The target was holo-[acyl-carrier-protein] synthase from the Terrabacteria group.

Target sequence: MIKGIGLDIVEINRLAHVLSRQPRLPERILTLNEQDIFHALSEKRQLEFLAGRFAAKEAFAKAYGTGIGRHLSFHDIEIQKDEHGKPFIKSEKTKDDQVHVSITHTKEYAAAQVLIERLSS

Starting minibinder: SGQIEKEFKELLKDPRGSAKAKIIAILSFNMLMIAHKNGVDLQEVVREQKENAEEQKKGFSEKEAKFLDAVMAFLQEAADELEAQ

Structure prediction before any mutation:
């Protein structure tokens, strides 16, 4: 049973402008583990990483059905990579669900789609 | 599935598709394939993708919207073919 599907697209240049005005934006979006990865990257790769994680978390929130807010925060959602480099999502909000994520980048955009599937039928 | 991937690549050559619209197409196709590999109901996936596409079209030109319509029609056909196998 599909719980939801969400898609989000982030214009990288617009995110760069927001980041320049809000230097704490990475702390607001990223978990502590994701912040450790972020800070180890070059400035260019930091922007791409942040855009991809933001798109993935927004897509997750759309699939979850509440958006980011009172019931679901950015820090409730962590994108990790498995041993083959494939992204997956870890969240206590979907501990009983199967979550699928796809993330794509171009020079201009970062985009993600998330599918949440309930495991029980 | 090789034929479906080949046909999708031809669809991406449509000149009505902007870079943004083609990203949506690629993500949607990739998610349909992921759903198929994981035994997810493909008709539900495509239905949700069509609903999301209607929201995305609000910011598109007429040509971009028609390209996205073509993408969603392609995904519906792909879902039907994959389920028939």
């Amino acid at each position: 049973m599909i719980k939801g599907i969400g898609l989000d697209i982030v214009e990288i240049n617009r995110l760069a402008h927001v980041l320049s005005r809000q230097p704490r934006l990475p702390e607001r979006i990223l978990t502590l583990n994701e912040q450790d990865i972020f800070h180890a990257l070059s400035e260019k790769r930091q922007l791409e990483f942040l855009a991809g994680r933001f798109a993935a978390k927004e897509a997750f929130a759309k699939a979850y059905g509440t958006g980011i807010g009172r019931h679901l925060s950015f820090h409730d959602i962590e994108i990790q990579k498995d041993e083959h480099g494939k992204p997956f999502i870890k969240s206590e909000k979907t501990k009983d669900d199967q979550v699928h994520v796809s993330i794509t980048h171009t020079k201009e955009y970062a985009a993600a789609q998330v599918l949440i599937e309930r495991l029980s039928s | 599935s090789g034929q479906i991937e080949k046909e999708f690549k031809e669809l991406l050559k449509d000149p009505r598709g902007s870079a943004k619209a083609k990203i949506i197409a690629i993500l949607s196709f990739n998610m349909l394939m992921i759903a198929h590999k994981n035994g997810v109901d493909l008709q539900e996936v495509v239905r949700e993708q069509k609903e999301n596409a209607e929201e995305q079209k609000k910011g598109f030109s007429e040509k971009e919207a028609k390209f996205l319509d073509a993408v969603m029609a392609f995904l519906q056909e792909a879902a039907d073919e994959l389920e028939a196998q």

All structures and effects on binding below came from a prediction model's assessment of the interface, and none was measured.

## Variant 1: I24F

The starting design served as the first reference. In its second helix, I24F put an aromatic ring in place of an isoleucine that rested on target L7 and I9. The mutation was predicted to impair binding. Phenylalanine kept only L7, and binder Q49 lost its hydrogen bond to target Q113. The rigid ring probably fitted the two aliphatic side chains less well.

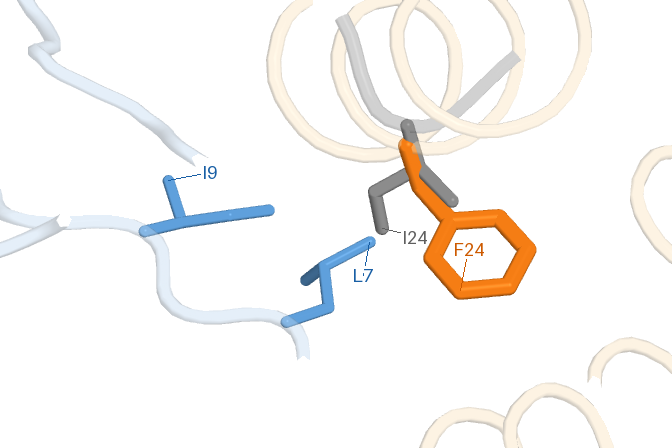
Binder I24F beside target L7 and I9, with the old side chain gray, the new one orange and target residues blue. The close-ups each come from a single predicted structure, whose polar contacts are dashed; the text goes by what most predictions agree on, which may be fewer bonds.

## Variant 2: K20L, L27V, I34F

Three positions in helix 2 changed together. Binder K20 had touched target I9 and Y109, L27 had met target L7, S102, A111 and A112, and I34 had lain against target H100. Predicted affinity was much lower. L20 kept its partners, V27 kept only the alanines, and F34 added target K86, while binder N52 lost its hydrogen bond to the target backbone. No single mutation could be blamed.

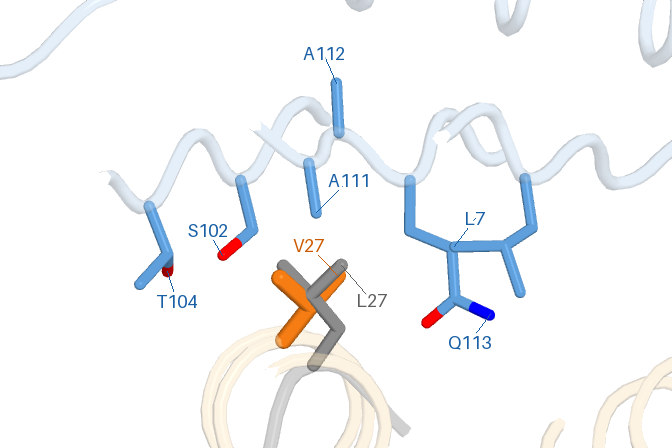
Binder L27V among target L7, S102, A111 and A112.

## Variant 3: L27R

Arginine replaced the binder leucine that sat on target strand residues L7, S102, A111 and A112. This variant was expected to be a far weaker binder. The model could not place it reliably, so no new contacts could be read. Burying a long, charged side chain on this uncharged patch was probably costly.

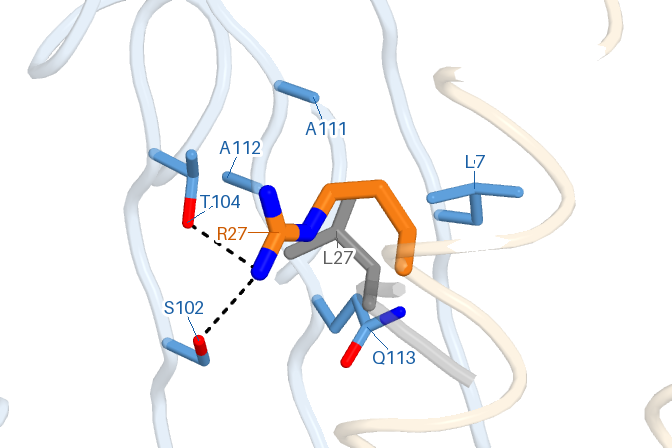
Binder L27R with target L7, S102, A111 and A112.

## Variant 4: M31T

Binder M31, in helix 2, spanned target H100, V101, Q113, V114 and L115. Exchanging it for threonine was predicted to be harmful. T31 formed a hydrogen bond to Q113 and still touched L115, but no longer reached the other three. The new bond apparently did not make up for methionine's long nonpolar surface.

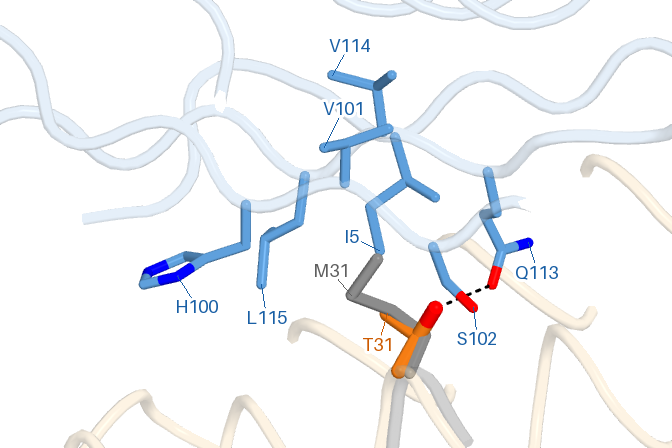
Binder M31T near target H100, V101, Q113, V114 and L115.

## Variant 5: L27K

L27K placed lysine where the binder's leucine met target L7, S102, A111 and A112. The result was far inferior by the score. As with arginine, no dependable bound arrangement emerged. A charged group gives up favorable contact with water when buried, and this site probably offered little in return.

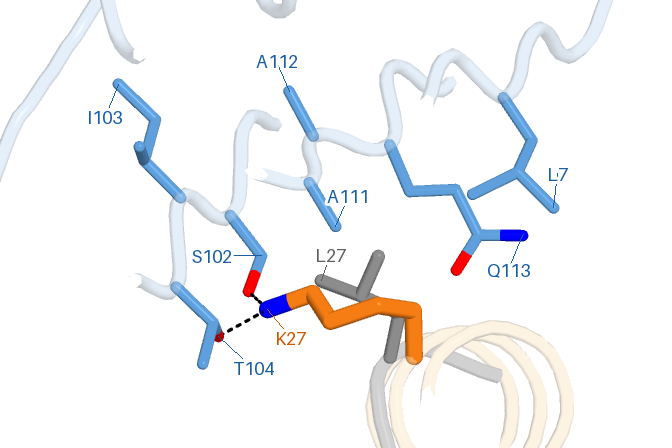
Binder L27K with target L7, S102, A111 and A112.

## Variant 6: I34M

Binder I34, which leaned on target H100 from helix 2, became methionine. Predicted affinity was lower than for the reference. M34 still touched H100, but binder M31 lost target H100 and V101, and the bond from binder Q49 to target Q113 disappeared. The longer side chain may have disturbed its neighbor one helical turn away.

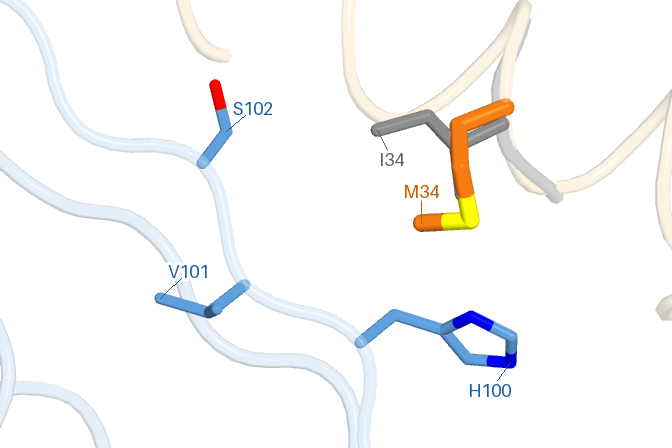
Binder I34M beside target H100, V101 and S102.

## Variant 7: S28Q

S28Q lengthened a polar residue in binder helix 2 that only grazed target L7 and Q113. It was predicted to be harmless, with no real gain, and was not kept. Glutamine stayed just as marginal to the interface, which probably explained the tolerance. Binder Q49 again lost its bond to target Q113, suggesting that this loss alone did not explain the results for I24F and I34M.

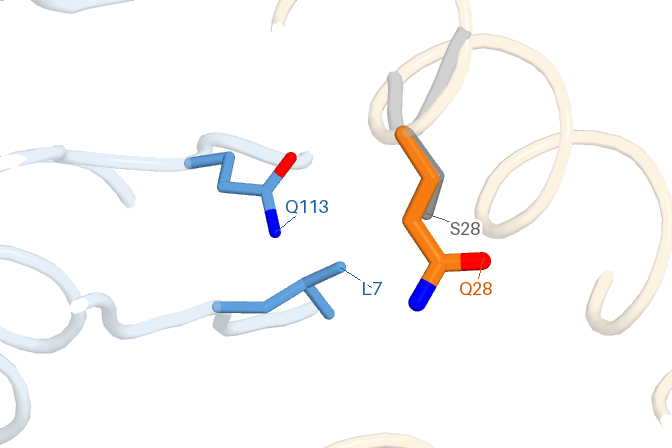
Binder S28Q near target L7 and Q113.

## Variant 8: V40R

In the loop between binder helices 2 and 3, V40 nestled against target I2 and L115. Arginine here was predicted to impair binding severely. The modelled complex was too uncertain to interpret, but a large, charged residue was a likely mismatch for two hydrophobic partners.

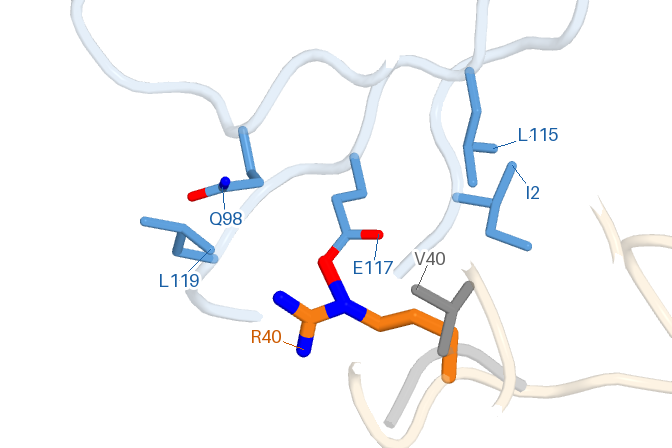
Binder V40R with target I2, L115 and E117.

## Variant 9: M31L

M31L kept the binder position hydrophobic but branched the side chain that covered target H100, V101, Q113, V114 and L115. The variant was inferior by the score. Leucine retained Q113 and L115 and picked up target I5, while binder Q56 reached target L7. Like threonine, however, leucine gave up H100, V101 and V114, so methionine's reach and flexibility seemed to matter beyond hydrophobicity alone.

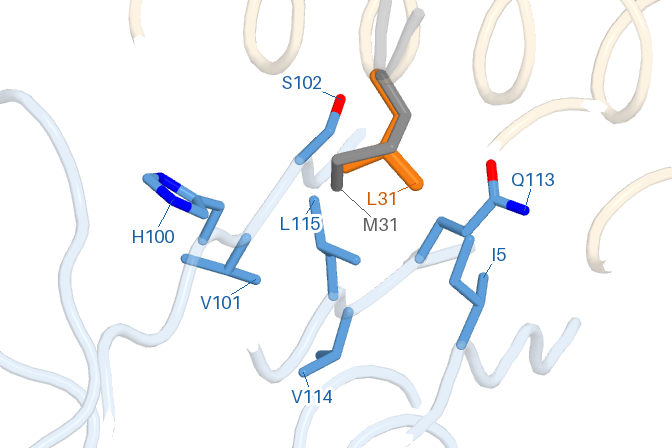
Binder M31L among target I5, H100, V101, Q113, V114 and L115.

## Variant 10: L27Q

Polar but uncharged glutamine replaced binder L27 over target L7, S102, A111 and A112. Predicted affinity was essentially unchanged, and the starting design remained the reference. Q27 kept those partners and made hydrogen bonds to the side chains of target S102 and T104 and the backbone of S102 and A111. These bonds may have just repaid the cost of burying an amide.

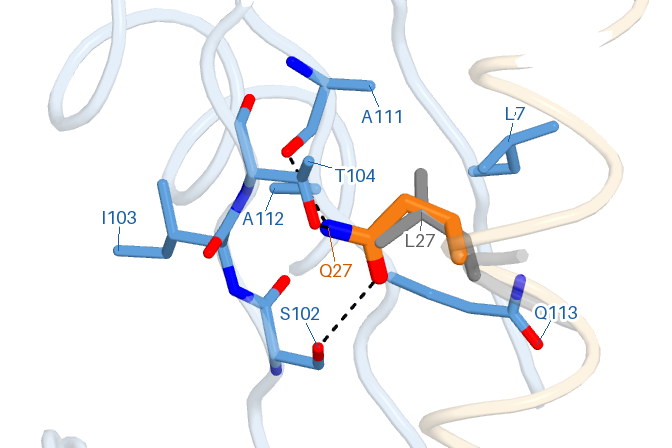
Binder L27Q among target L7, S102, T104, A111 and A112.

## Variant 11: N52L

In binder helix 3, N52 made a hydrogen bond to the backbone of target I5. Replacing it with leucine was predicted to improve binding greatly, and this variant became the reference. L52 traded the bond for nonpolar contact with I5. Covering a hydrophobic residue was probably worth more than a hydrogen bond that water could also supply.

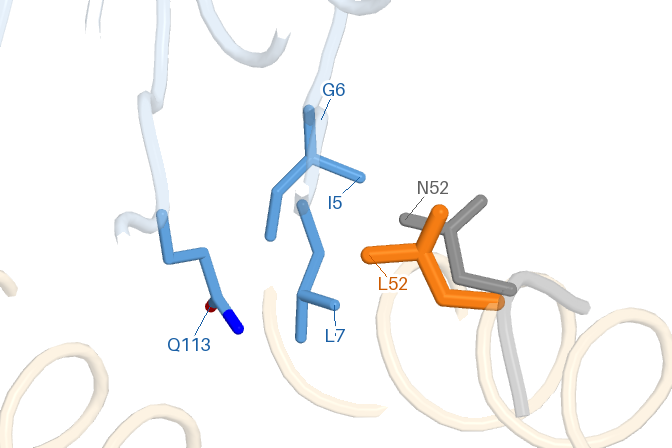
Binder N52L beside target I5, G6 and L7.

## Variant 12: L27I, M31I, L52D

In the new reference, binder L27 touched target L7, S102, T104, A111 and A112, M31 bridged the target strands carrying H100 and L115, and L52 covered target I5. Mutating all three was predicted to be very harmful. I27 widened its contacts, but I31 lost target V114 and L115, and D52 left I5 and only brushed target L7. Charge at position 52 and shorter reach at 31 were both plausible causes, though neither was isolated.

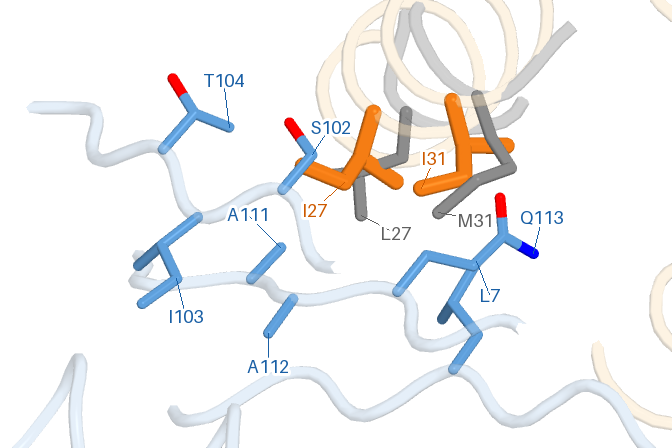
Binder L27I and M31I with target L7, S102, T104, A111, A112 and Q113.

## Variant 13: I24W, E48L, Q49V

Before these mutations, binder I24 lay on target L7 and I9, E48 lay on target I2 and I5, and Q49 formed a hydrogen bond with target Q113. The combination was expected to be a much weaker binder. W24 and L48 kept their partners, and V49 exchanged the bond for contact with I5. Among other shifts, binder I23 moved off target T104 and A111 onto I9, and binder L27 lost target S102. Bulky tryptophan may have displaced helix 2, although its effect could not be separated from the others.

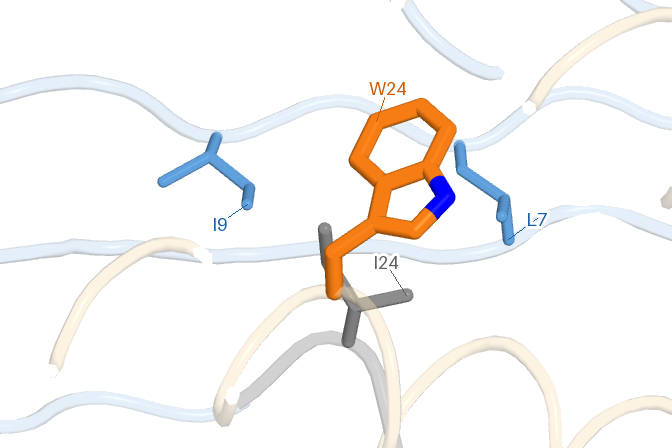
Binder I24W beside target L7 and I9.

## Variant 14: E5R, L27M, E48L

Binder E5, in helix 1, had no lasting contact with the target. Binder L27 sat on target L7, S102, T104, A111 and A112, and E48 touched target I2 and I5. The triple mutant was superior by the score and became the reference, carrying N52L with it.

R5 stayed out of the interface, and L48 kept I2 and I5. M27 touched target L7, A111, A112 and Q113, with a backbone hydrogen bond to S102. Binder I23 also gained target H105 and A110, and binder I26 gained T104. Leucine plausibly suited two isoleucines better than glutamate had, but the credit belonged to the three mutations as a set.

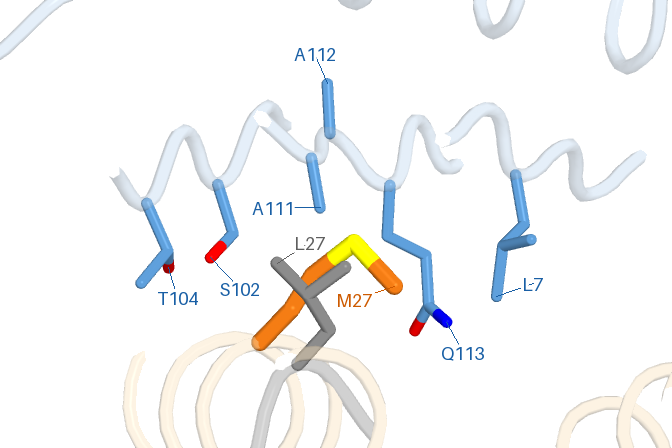
Binder L27M among target L7, S102, A111, A112 and Q113.

## Variant 15: M27Y

Tyrosine replaced the binder methionine lying against target L7, A111, A112 and Q113. Predicted affinity was far lower. The model settled on no trustworthy binding geometry, possibly because the ring was too large for the space between the helix and the target's strands.

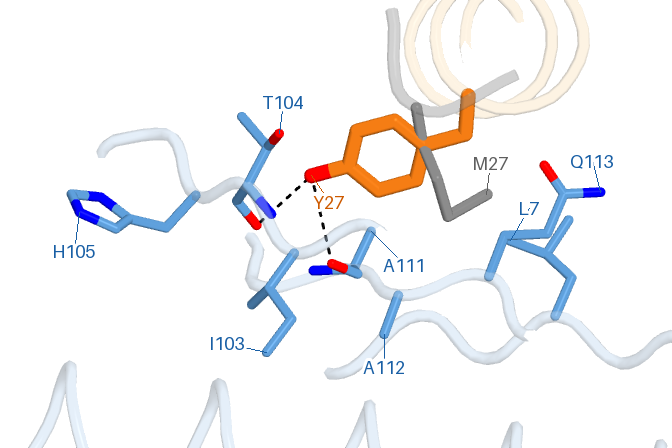
Binder M27Y with target L7, T104, A111, A112 and Q113.

## Variant 16: M27V

M27V shortened the same binder side chain, which had reached target L7, A111, A112 and Q113. The mutation was predicted to be helpful and was carried into the reference. Valine let go of L7, kept the others and the backbone bond to target S102, and also pressed against S102. Binder S28 gained a hydrogen bond to Q113, so a compact residue may have let the helix seat more closely. Valine had also appeared in variant 2, but with different companions and in a different background, which made that result a poor guide to valine itself.

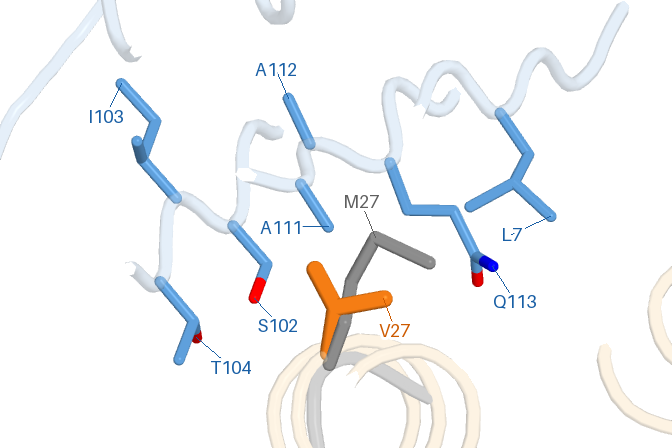
Binder M27V among target L7, S102, A111, A112 and Q113.

## Variant 17: K20R

K20R preserved the positive charge of the binder residue lying along target I9 and Y109. It was predicted to leave binding about the same, and lysine was retained. Arginine touched the same pair, probably because both side chains offer a similar aliphatic stem.

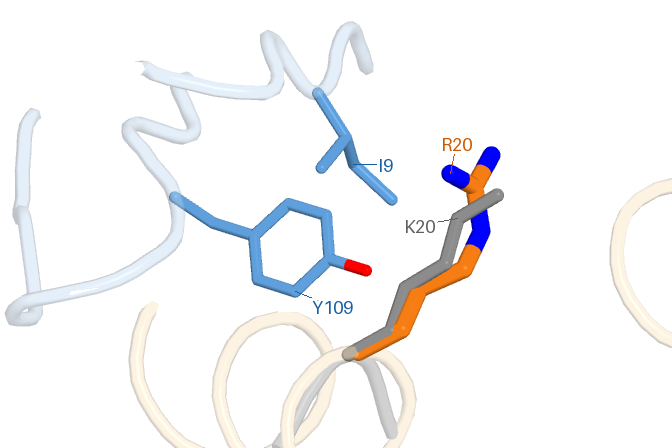
Binder K20R beside target I9 and Y109.

## The final design

Variant 16 was the best overall. It differed from the start by E5R, L27V, E48L and N52L, had a confidently modelled interface, and was expected to be a much stronger binder.

Final sequence: SGQIRKEFKELLKDPRGSAKAKIIAIVSFNMLMIAHKNGVDLQEVVRLQKELAEEQKKGFSEKEAKFLDAVMAFLQEAADELEAQ

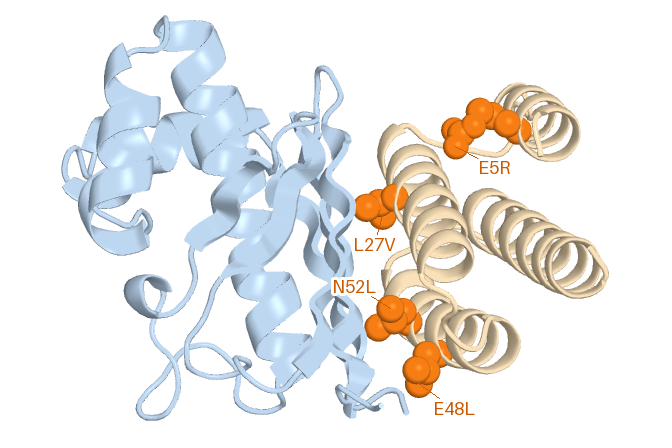
The final complex, with the target pale blue, the binder pale orange and the side chains that differ from the start as orange spheres.

## What this target wanted from a binder

The predictions favored a largely hydrophobic helical face laid across the target's strands. At its center, binder position 27 did best with compact valine over target S102, A111, A112 and Q113. Neutral glutamine matched leucine there, whereas arginine, lysine and tyrosine were strongly disfavored. Position 31 favored methionine, long enough to span target H100 and L115. On either side, isoleucine was preferred to phenylalanine at binder position 24 and to methionine at 34, while position 20 accepted lysine or arginine. Binder I23 made broad contacts but was never varied.

Along target I2, I5, L7 and L115, the predictions favored aliphatic binder residues: leucine at 52 most clearly, valine at 40, and leucine at 48 more tentatively, since it was only tested in combination. They argued against placing charge on these nonpolar patches, crowding helix 2 with aromatic rings, or giving up nonpolar coverage for a lone hydrogen bond.